# Nanobody variants against a CENP-V/GFA domain-containing protein

The target, a CENP-V/GFA domain-containing protein: MELSCHCGNVKITVAHSPEALTSCNCSTCNRYGSLWGYYTPNQVQLSFITDIAGTSVPATKAYRWGEEYIEFHHCQSCGCLTHYVTTDKVPDAKYGINFRMAPITKMKDIKVRHFDGADSWKYLD

The starting nanobody, numbered sequentially along its chain: QLQLVESGGGLVQAGGSMRLSCAASRNLREPPMGWHRQAPGKQRELVAKIFRRSTDYADSVKGRFTISRDNTKNTVYLQMNSLKVEDTAVYYCAAMFTPFGSYYWGQGTQVTVSS

Here is the predicted structure of the unmutated complex.
């Protein structure tokens, strides 16, 4: 499955569609309005038109908060939140892919589960 | 590099009590922390978890086990009361960094409950 930011500079290929997406209510995820699909690094391929063109400017800008266990990435051109990745403070690398970047026709068949990351650390549904 | 070190396990008679400790090598205020156990030939199961002010327990241990957290000591505790032979297992401390299993495990401590 292929995803991209609005301008197309950040492209993401995931190995398979998720069975469900996660809507987390923590402070950052709530403000982003993100829908997370979770993957290991070998299940995700990122490509950047800016990097392909050989520029030294990164295609995404990272944002970290709190204990900095994860970092959120935004396309530097269009501002779309494309993904997060775990930092080196976490033993295993994981990707959260923001499925707001997916073609909307692909979203109709994927259910959204609500995760209480703000309080109980549980799925509510 | 994060390290989780469990202690307090051992041999105890049924009906007895035991307190497990999990010391973290650094401050872990934000991730949920928990205790899991694995009996011989069984899958590892969640026993108790603590996140901020929320606690959750497996049905088999409710009312007998209490999880607590001391952030000033970077330590999570499991108070186990009214122990039963079926509580015999290796107990693992875990830090749970994402919902999708970025879990960090300690090496485990054996708890053996004799009749």
């Amino acid at each position: 499955m292929e995803l991209s930011c609005h301008c197309g500079n950040v492209k993401i290929t995931v190995a398979h569609s998720p069975e469900a997406l996660t809507s987390c209510n923590c402070s950052t995820c709530n403000r982003y309005g993100s829908l997370w699909g979770y993957y290991t690094p070998n299940q995700v391929q990122l490509s950047f038109i800016t990097d392909i063109a050989g520029t030294s400017v990164p295609a995404t800008k990272a944002y970290r908060w709190g204990e900095e266990y994860i970092e959120f990435h935004h396309c530097q051109s269009c501002g779309c939140l494309t993904h997060y990745v775990t930092t080196d403070k976490v033993p295993d690398a994981k990707y959260g892919i923001n499925f707001r970047m997916a073609p909307i026709t692909k979203m109709k068949d994927i259910k959204v589960r609500h995760f209480d990351g703000a309080d109980s650390w549980k799925y509510l549904d | 590099q994060l390290q989780l070190v469990e202690s307090g396990g051992g041999l105890v008679q049924a009906g007895g009590s035991m307190r497990l400790s999990c010391a973290a090598s650094r401050n872990l205020r934000e991730p949920p922390m928990g205790w899991h156990r694995q009996a011989p030939g069984k899958q590892r199961e969640l026993v108790a978890k603590i996140f901020r002010r929320s606690t959750d327990y497996a049905d088999s241990v409710k009312g007998r086990f209490t999880i607590s957290r001391d952030n000033t000591k970077n330590t999570v505790y499991l108070q186990m009361n009214s122990l039963k032979v079926e509580d015999t297992a290796v107990y693992y401390c875990a830090a749970m960094f994402t919902p999708f299993g970025s879990y960090y495990w300690g090496q485990g401590t054996q708890v053996t409950v004799s009749s």

Every structure and outcome here is a model's prediction, not a laboratory measurement.

## Candidate 1: F to Y at position 97, P to A at position 99

Problem: In the binder's CDR3, F97 rests on target Y69, V90 and P91, and P99 on target Y38, F115 and W121. What follows from adding a hydroxyl to one and shrinking the other?

Solution: Predicted binding is about the same, so the starting design remains the template. Y97 loses target P91, and A99 keeps only target F115. New contacts elsewhere, including a salt bridge from binder R26 to target E67, may compensate.

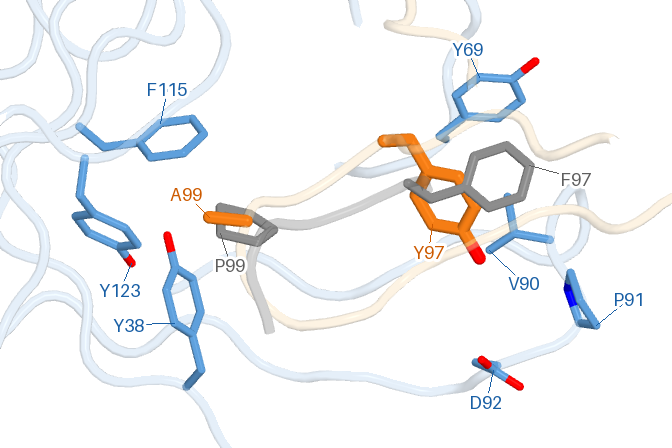
F to Y at position 97 and P to A at position 99, old side chains gray and new orange, with target residues including Y38, Y69 and F115 in blue. Each close-up shows one of several predicted models, with close polar atoms joined by dashes; the text follows the consensus of the predictions, so the two can differ.

## Candidate 2: P to A at position 32, F to D at position 100

Problem: P32 in CDR1 touches target W121, while F100 in CDR3 lies against target Y38 and K94. How do alanine and aspartate compare?

Solution: They are predicted to strengthen binding, and both enter the template. A32 still meets target W121. D100 keeps target Y38 and forms a salt bridge with target K94, which also gains a hydrogen bond from binder S102. Pairing opposite charges plausibly helps, though neither edit is tested alone.

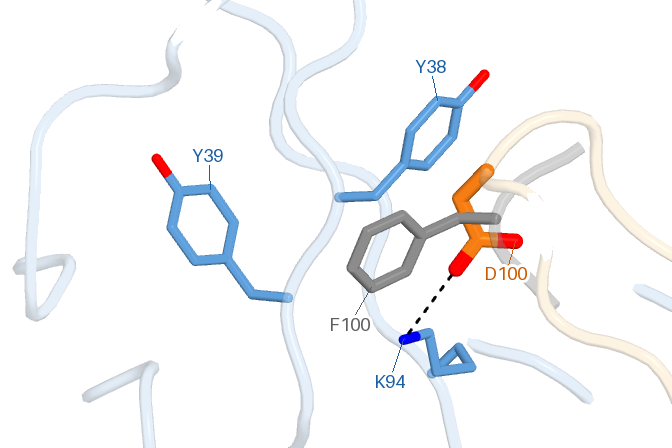
F to D at position 100, with target Y38, Y39 and K94.

## Candidate 3: F to H at position 51, M to F at position 96

Problem: F51 in CDR2 and M96 in CDR3 both contact target W121, and F51 also meets target D119. What do histidine and phenylalanine do here?

Solution: Expected binding hardly moves, and the template stays. Both new residues preserve the packing, which may explain the tie. H51 adds a hydrogen bond to the backbone of target D119, without evident net benefit.

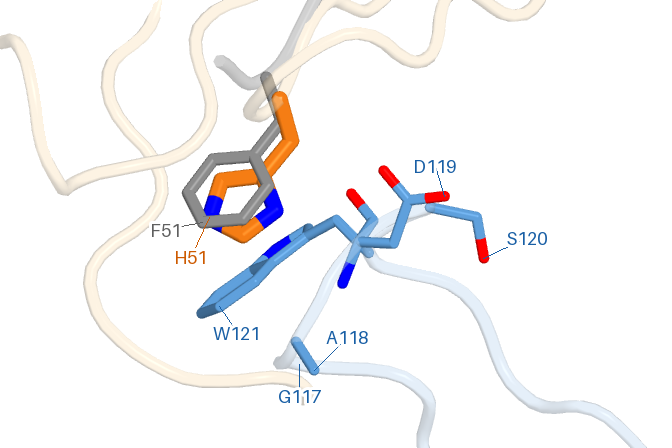
F to H at position 51, with target D119 and W121.

## Candidate 4: S to F at position 54, F to L at position 97

Problem: S54 in CDR2 only grazes target D119 and S120, whereas F97 covers target Y69, V90 and P91. What if the first gains a ring and the second loses one?

Solution: This candidate is expected to be a stronger binder and becomes the template. F54 settles against target D119 and S120, L97 keeps only target Y69, and binder Q1 reaches target K89 and V90. The added packing may outweigh losses that include binder D100's salt bridge, but the credit cannot be divided between the edits.

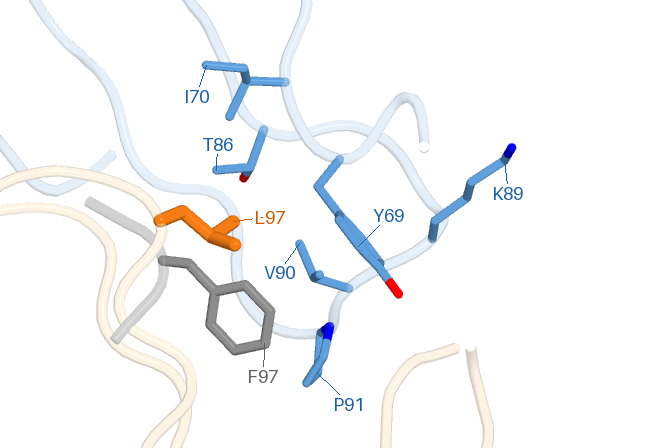
F to L at position 97, with target Y69, V90 and P91.

## Candidate 5: P to W at position 99, D to V at position 100

Problem: Binder P99 nestles among target T22, Y38, F115 and Y123. Its neighbor D100 touches both tyrosines and hydrogen-bonds to target Y123. How do tryptophan and valine fare?

Solution: The pair is predicted to weaken binding greatly and is dropped. No reliable bound arrangement emerges. Tryptophan may be too large for proline's space, and valine gives up a polar group, so either could be responsible.

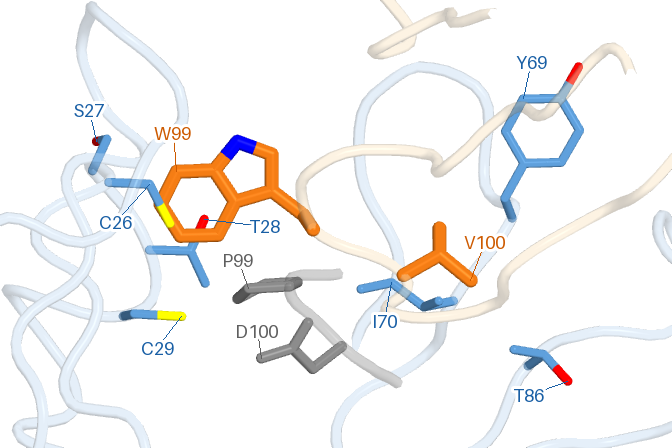
P to W at position 99 and D to V at position 100, overlaid on the earlier pose, with target C26, Y69 and I70.

## Candidate 6: N to I at position 27, G to E at position 101

Problem: N27 in CDR1 leans on target E67, and its backbone hydrogen-bonds to target Y69. G101 in CDR3 skims target Y38 and K94. What happens with isoleucine and glutamate?

Solution: A much weaker binder is expected, so the template stands. I27 scarcely reaches target E67, E101 finds no lasting partner, and binder Q1 loses its contacts. Glutamate might disturb a turn that needs glycine's flexibility, though the loss of asparagine could matter too.

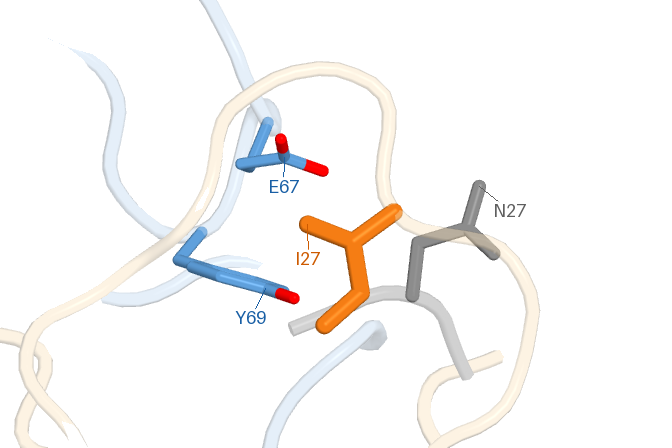
N to I at position 27, with target E67 and Y69.

## Candidate 7: A to F at position 32

Problem: Binder A32 sits against target W121. What does a phenyl ring do beside that tryptophan?

Solution: This edit is predicted to weaken binding sharply and is not kept. The complex cannot be modelled with confidence. Since proline and alanine both fit here, lack of room is the likely cause.

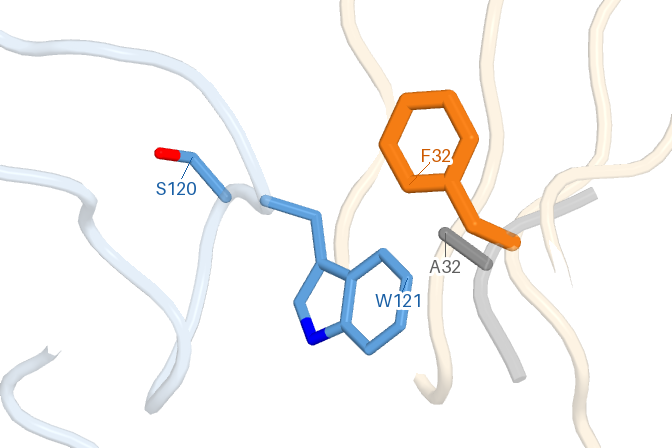
A to F at position 32, with target S120 and W121.

## Candidate 8: Y to L at position 104

Problem: Y104 in CDR3 spans target T86, V90, P91 and D92, hydrogen-bonding to T86 and the D92 backbone. How does leucine compare?

Solution: The candidate is expected to be a far weaker binder, and tyrosine stays. L104 merely brushes target P91, and binder Q1 lets go of target K89 and V90. Leucine probably lacks the reach and flat face this loop suits, and its side chain cannot hydrogen-bond.

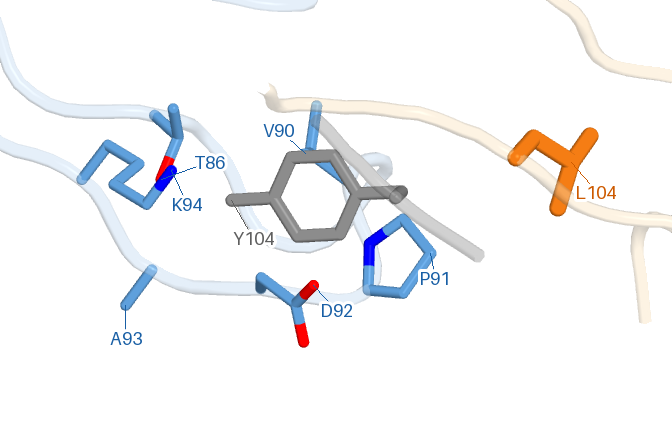
Y to L at position 104, with target T86, V90, P91 and D92.

## Candidate 9: E to Q at position 30, P to Q at position 99

Problem: E30 in CDR1 contacts target G66 and E67, hydrogen-bonding with E67 despite their shared negative charge. Binder P99 meets target T22, Y38, F115 and Y123. What does glutamine at both positions bring?

Solution: The edits are predicted to weaken binding severely, leaving the template unchanged. There is no trustworthy structure to inspect. Any relief of charge repulsion may be outweighed by placing a flexible polar chain among aromatic rings.

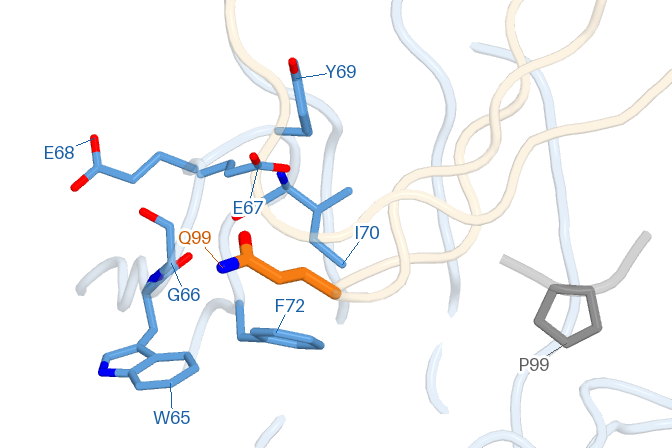
P to Q at position 99, overlaid on the earlier pose, with target W65, E67 and Y69.

## Candidate 10: L to F at position 97, G to L at position 101

Problem: Binder L97 touches target Y69, while G101 hardly meets target Y38 and K94. What comes of enlarging both?

Solution: The result is expected to be a weaker binder and is set aside. F97 adds target V90, but binder Q1 loses its hold there, and L101 makes no stable contact. The ring may compete with Q1, or replacing glycine may strain CDR3.

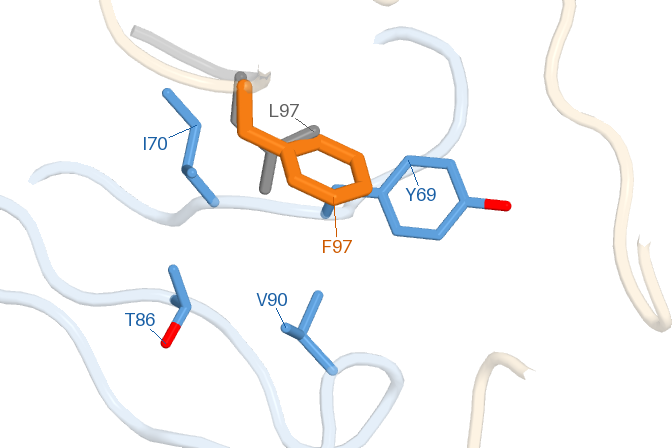
L to F at position 97, with target Y69 and V90.

## Candidate 11: P to K at position 31, G to A at position 101

Problem: P31 in CDR1 lies on target Y69, and binder G101 sits at the fringe of target Y38 and K94. Do lysine and alanine shift the balance?

Solution: Together they are predicted to weaken binding, and neither is kept. K31 retains target Y69, A101 has no steady partner, and binder E30 loses contacts with target G66 and E67. Lysine may unsettle CDR1, although all three candidates replacing G101 fare poorly, each with a second edit.

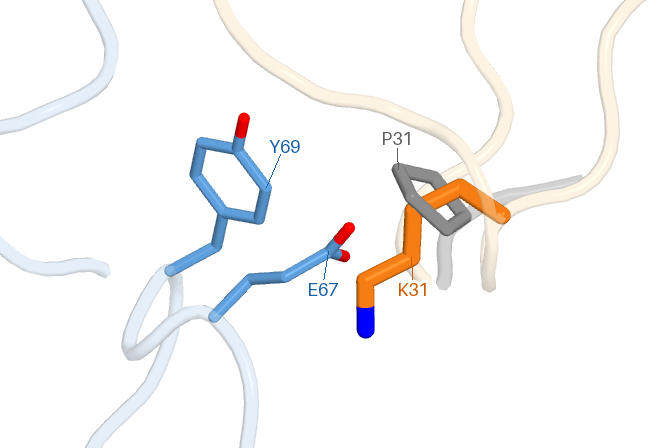
P to K at position 31, with target E67 and Y69.

## Candidate 12: R to N at position 52, T to I at position 98

Problem: R52 in CDR2 hydrogen-bonds to the backbone of target A118. T98 in CDR3 touches target Y38 and Y84, hydrogen-bonding to the latter. What do asparagine and isoleucine change?

Solution: A far weaker binder is predicted, with no dependable placement on the target, so the template holds. Asparagine is shorter than arginine and isoleucine has no hydroxyl, suggesting that either hydrogen bond could be lost.

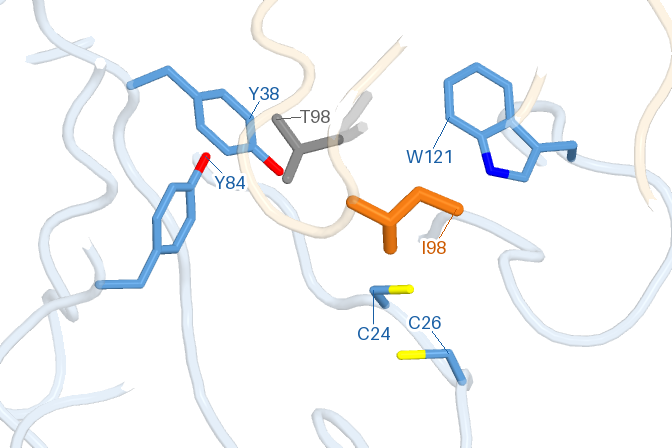
T to I at position 98, overlaid on the earlier pose, with target Y38, Y84 and W121.

## Candidate 13: P to F at position 31

Problem: Binder P31 contacts only target Y69. What happens when phenylalanine takes its place?

Solution: The edit is predicted to strengthen binding and joins the template. F31 keeps target Y69 and extends to target V90, while backbone hydrogen bonds are both gained and lost elsewhere. The larger ring probably helps by bridging two hydrophobic side chains on separate target loops.

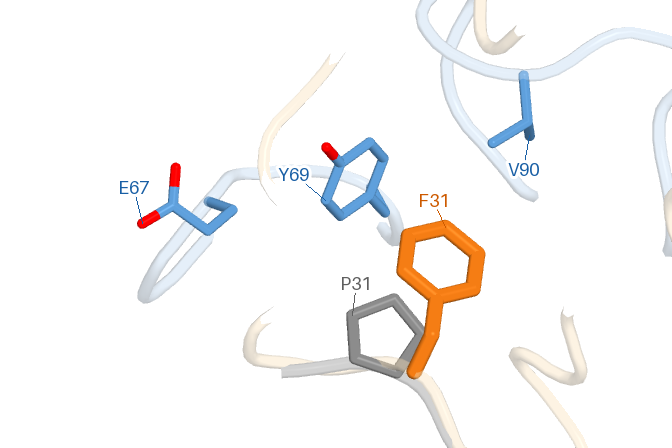
P to F at position 31, with target E67, Y69 and V90.

## Candidate 14: F to Y at position 31, F to N at position 54

Problem: Binder F31 bridges target Y69 and V90, and F54 covers target D119 and S120. How do more polar side chains perform?

Solution: This candidate is expected to be a weaker binder, so both phenylalanines remain. Y31 loses target V90, and N54 trades packing for hydrogen bonds to target D119. Such bonds compete with water and may not repay the packing lost at either position.

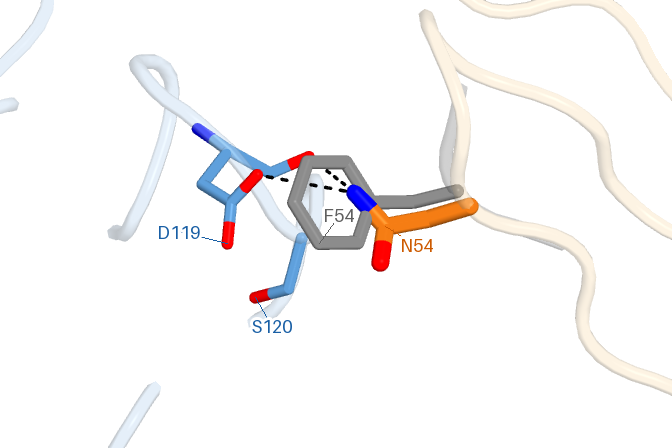
F to N at position 54, with target D119 and S120.

## Candidate 15: R to K at position 52

Problem: Binder R52 donates a hydrogen bond to the backbone of target A118. Does switching to lysine matter?

Solution: Binding is predicted to be essentially unchanged, and the template keeps arginine. K52 makes the same bond, suggesting that either long, positively charged donor serves.

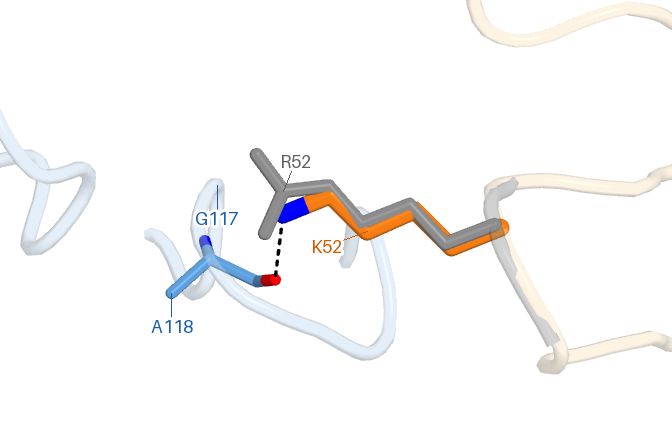
R to K at position 52, with target G117 and A118.

## Candidate 16: P to F at position 99

Problem: Binder P99 touches target Y38, F115 and Y123, and its backbone hydrogen-bonds to Y123. What if phenylalanine joins these aromatic rings?

Solution: The edit is predicted to weaken binding greatly and is discarded. F99 retains only target Y38, with its backbone bond moving there, and binder F31 and D56 lose packing too. Alanine is tolerated in candidate 1, so excess bulk seems the likeliest cause.

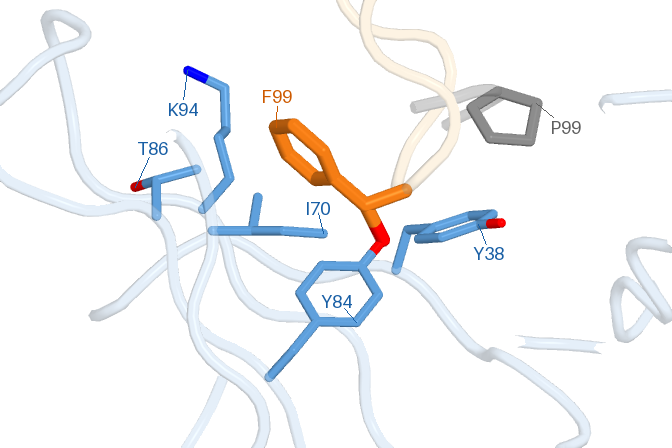
P to F at position 99, the old binder overlaid on the new pose, with target Y38, Y84 and K94.

## Candidate 17: D to N at position 100

Problem: In the current template, binder D100 simply rests on target Y38. What follows from removing its charge while keeping its shape?

Solution: A weaker binder is expected, and aspartate stays. N100 keeps target Y38 and adds a hydrogen bond to target Y123, while binder F31, D56 and T98 lose packing. The local contacts do not explain the result, though longer-range attraction between aspartate and target K94 might.

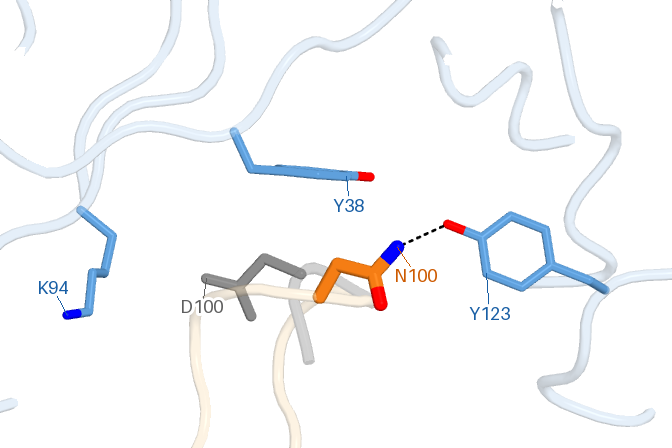
D to N at position 100, with target Y38, K94 and Y123.

## Candidate 18: R to T at position 53, Y to Q at position 104

Problem: R53 in CDR2 makes glancing contact with target D119, and binder Y104 lies on target V90 and P91. Where do threonine and glutamine lead?

Solution: They are predicted to weaken binding and are not adopted. T53 has no consistent contact, while Q104 still reaches target V90 and P91. Glutamine may replace the ring's surface only partly, although the edit at position 53 could contribute.

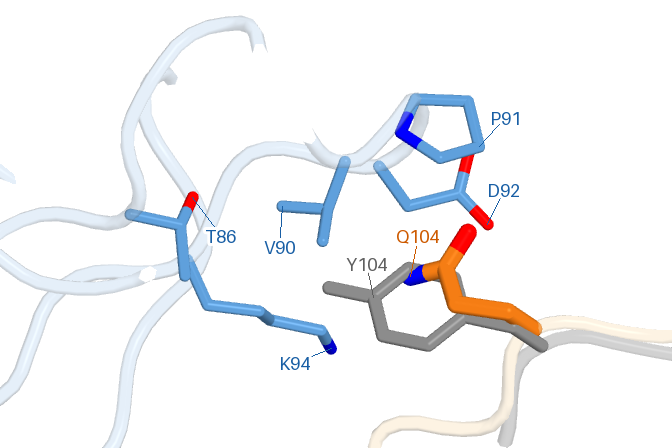
Y to Q at position 104, with target V90, P91 and D92.

## What this target wants from a binder

Candidate 13 is the best overall and is expected to be a far stronger binder than the start, from which it differs by carrying F31, A32, F54, L97 and D100.

Its sequence: QLQLVESGGGLVQAGGSMRLSCAASRNLREFAMGWHRQAPGKQRELVAKIFRRFTDYADSVKGRFTISRDNTKNTVYLQMNSLKVEDTAVYYCAAMLTPDGSYYWGQGTQVTVSS

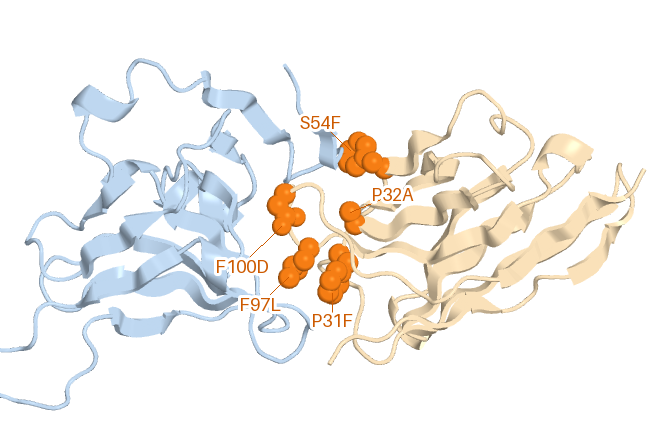
The whole final complex, target pale blue and binder pale orange, with side chains that differ from the start as orange spheres.

The predictions favor hydrophobic cover for target Y69, V90 and P91, supplied by binder F31, L97 and Y104, with single edits supporting the rings at positions 31 and 104. Binder Q1, L2 and R26 hold the target loop around K89, while binder N27 and E30 meet target E67.

Along target G117 to K122, the favored binder has a small residue at position 32, rings at 51 and 54, and a long hydrogen-bond donor at 52. Beside target Y38, the predictions prefer a compact residue at binder position 99 and aspartate at 100.

They argue against bulk at positions 32 and 99, losing the ring at 104, and neutralizing D100. Keeping binder T98 and G101 also looks prudent, though that evidence comes only from paired edits.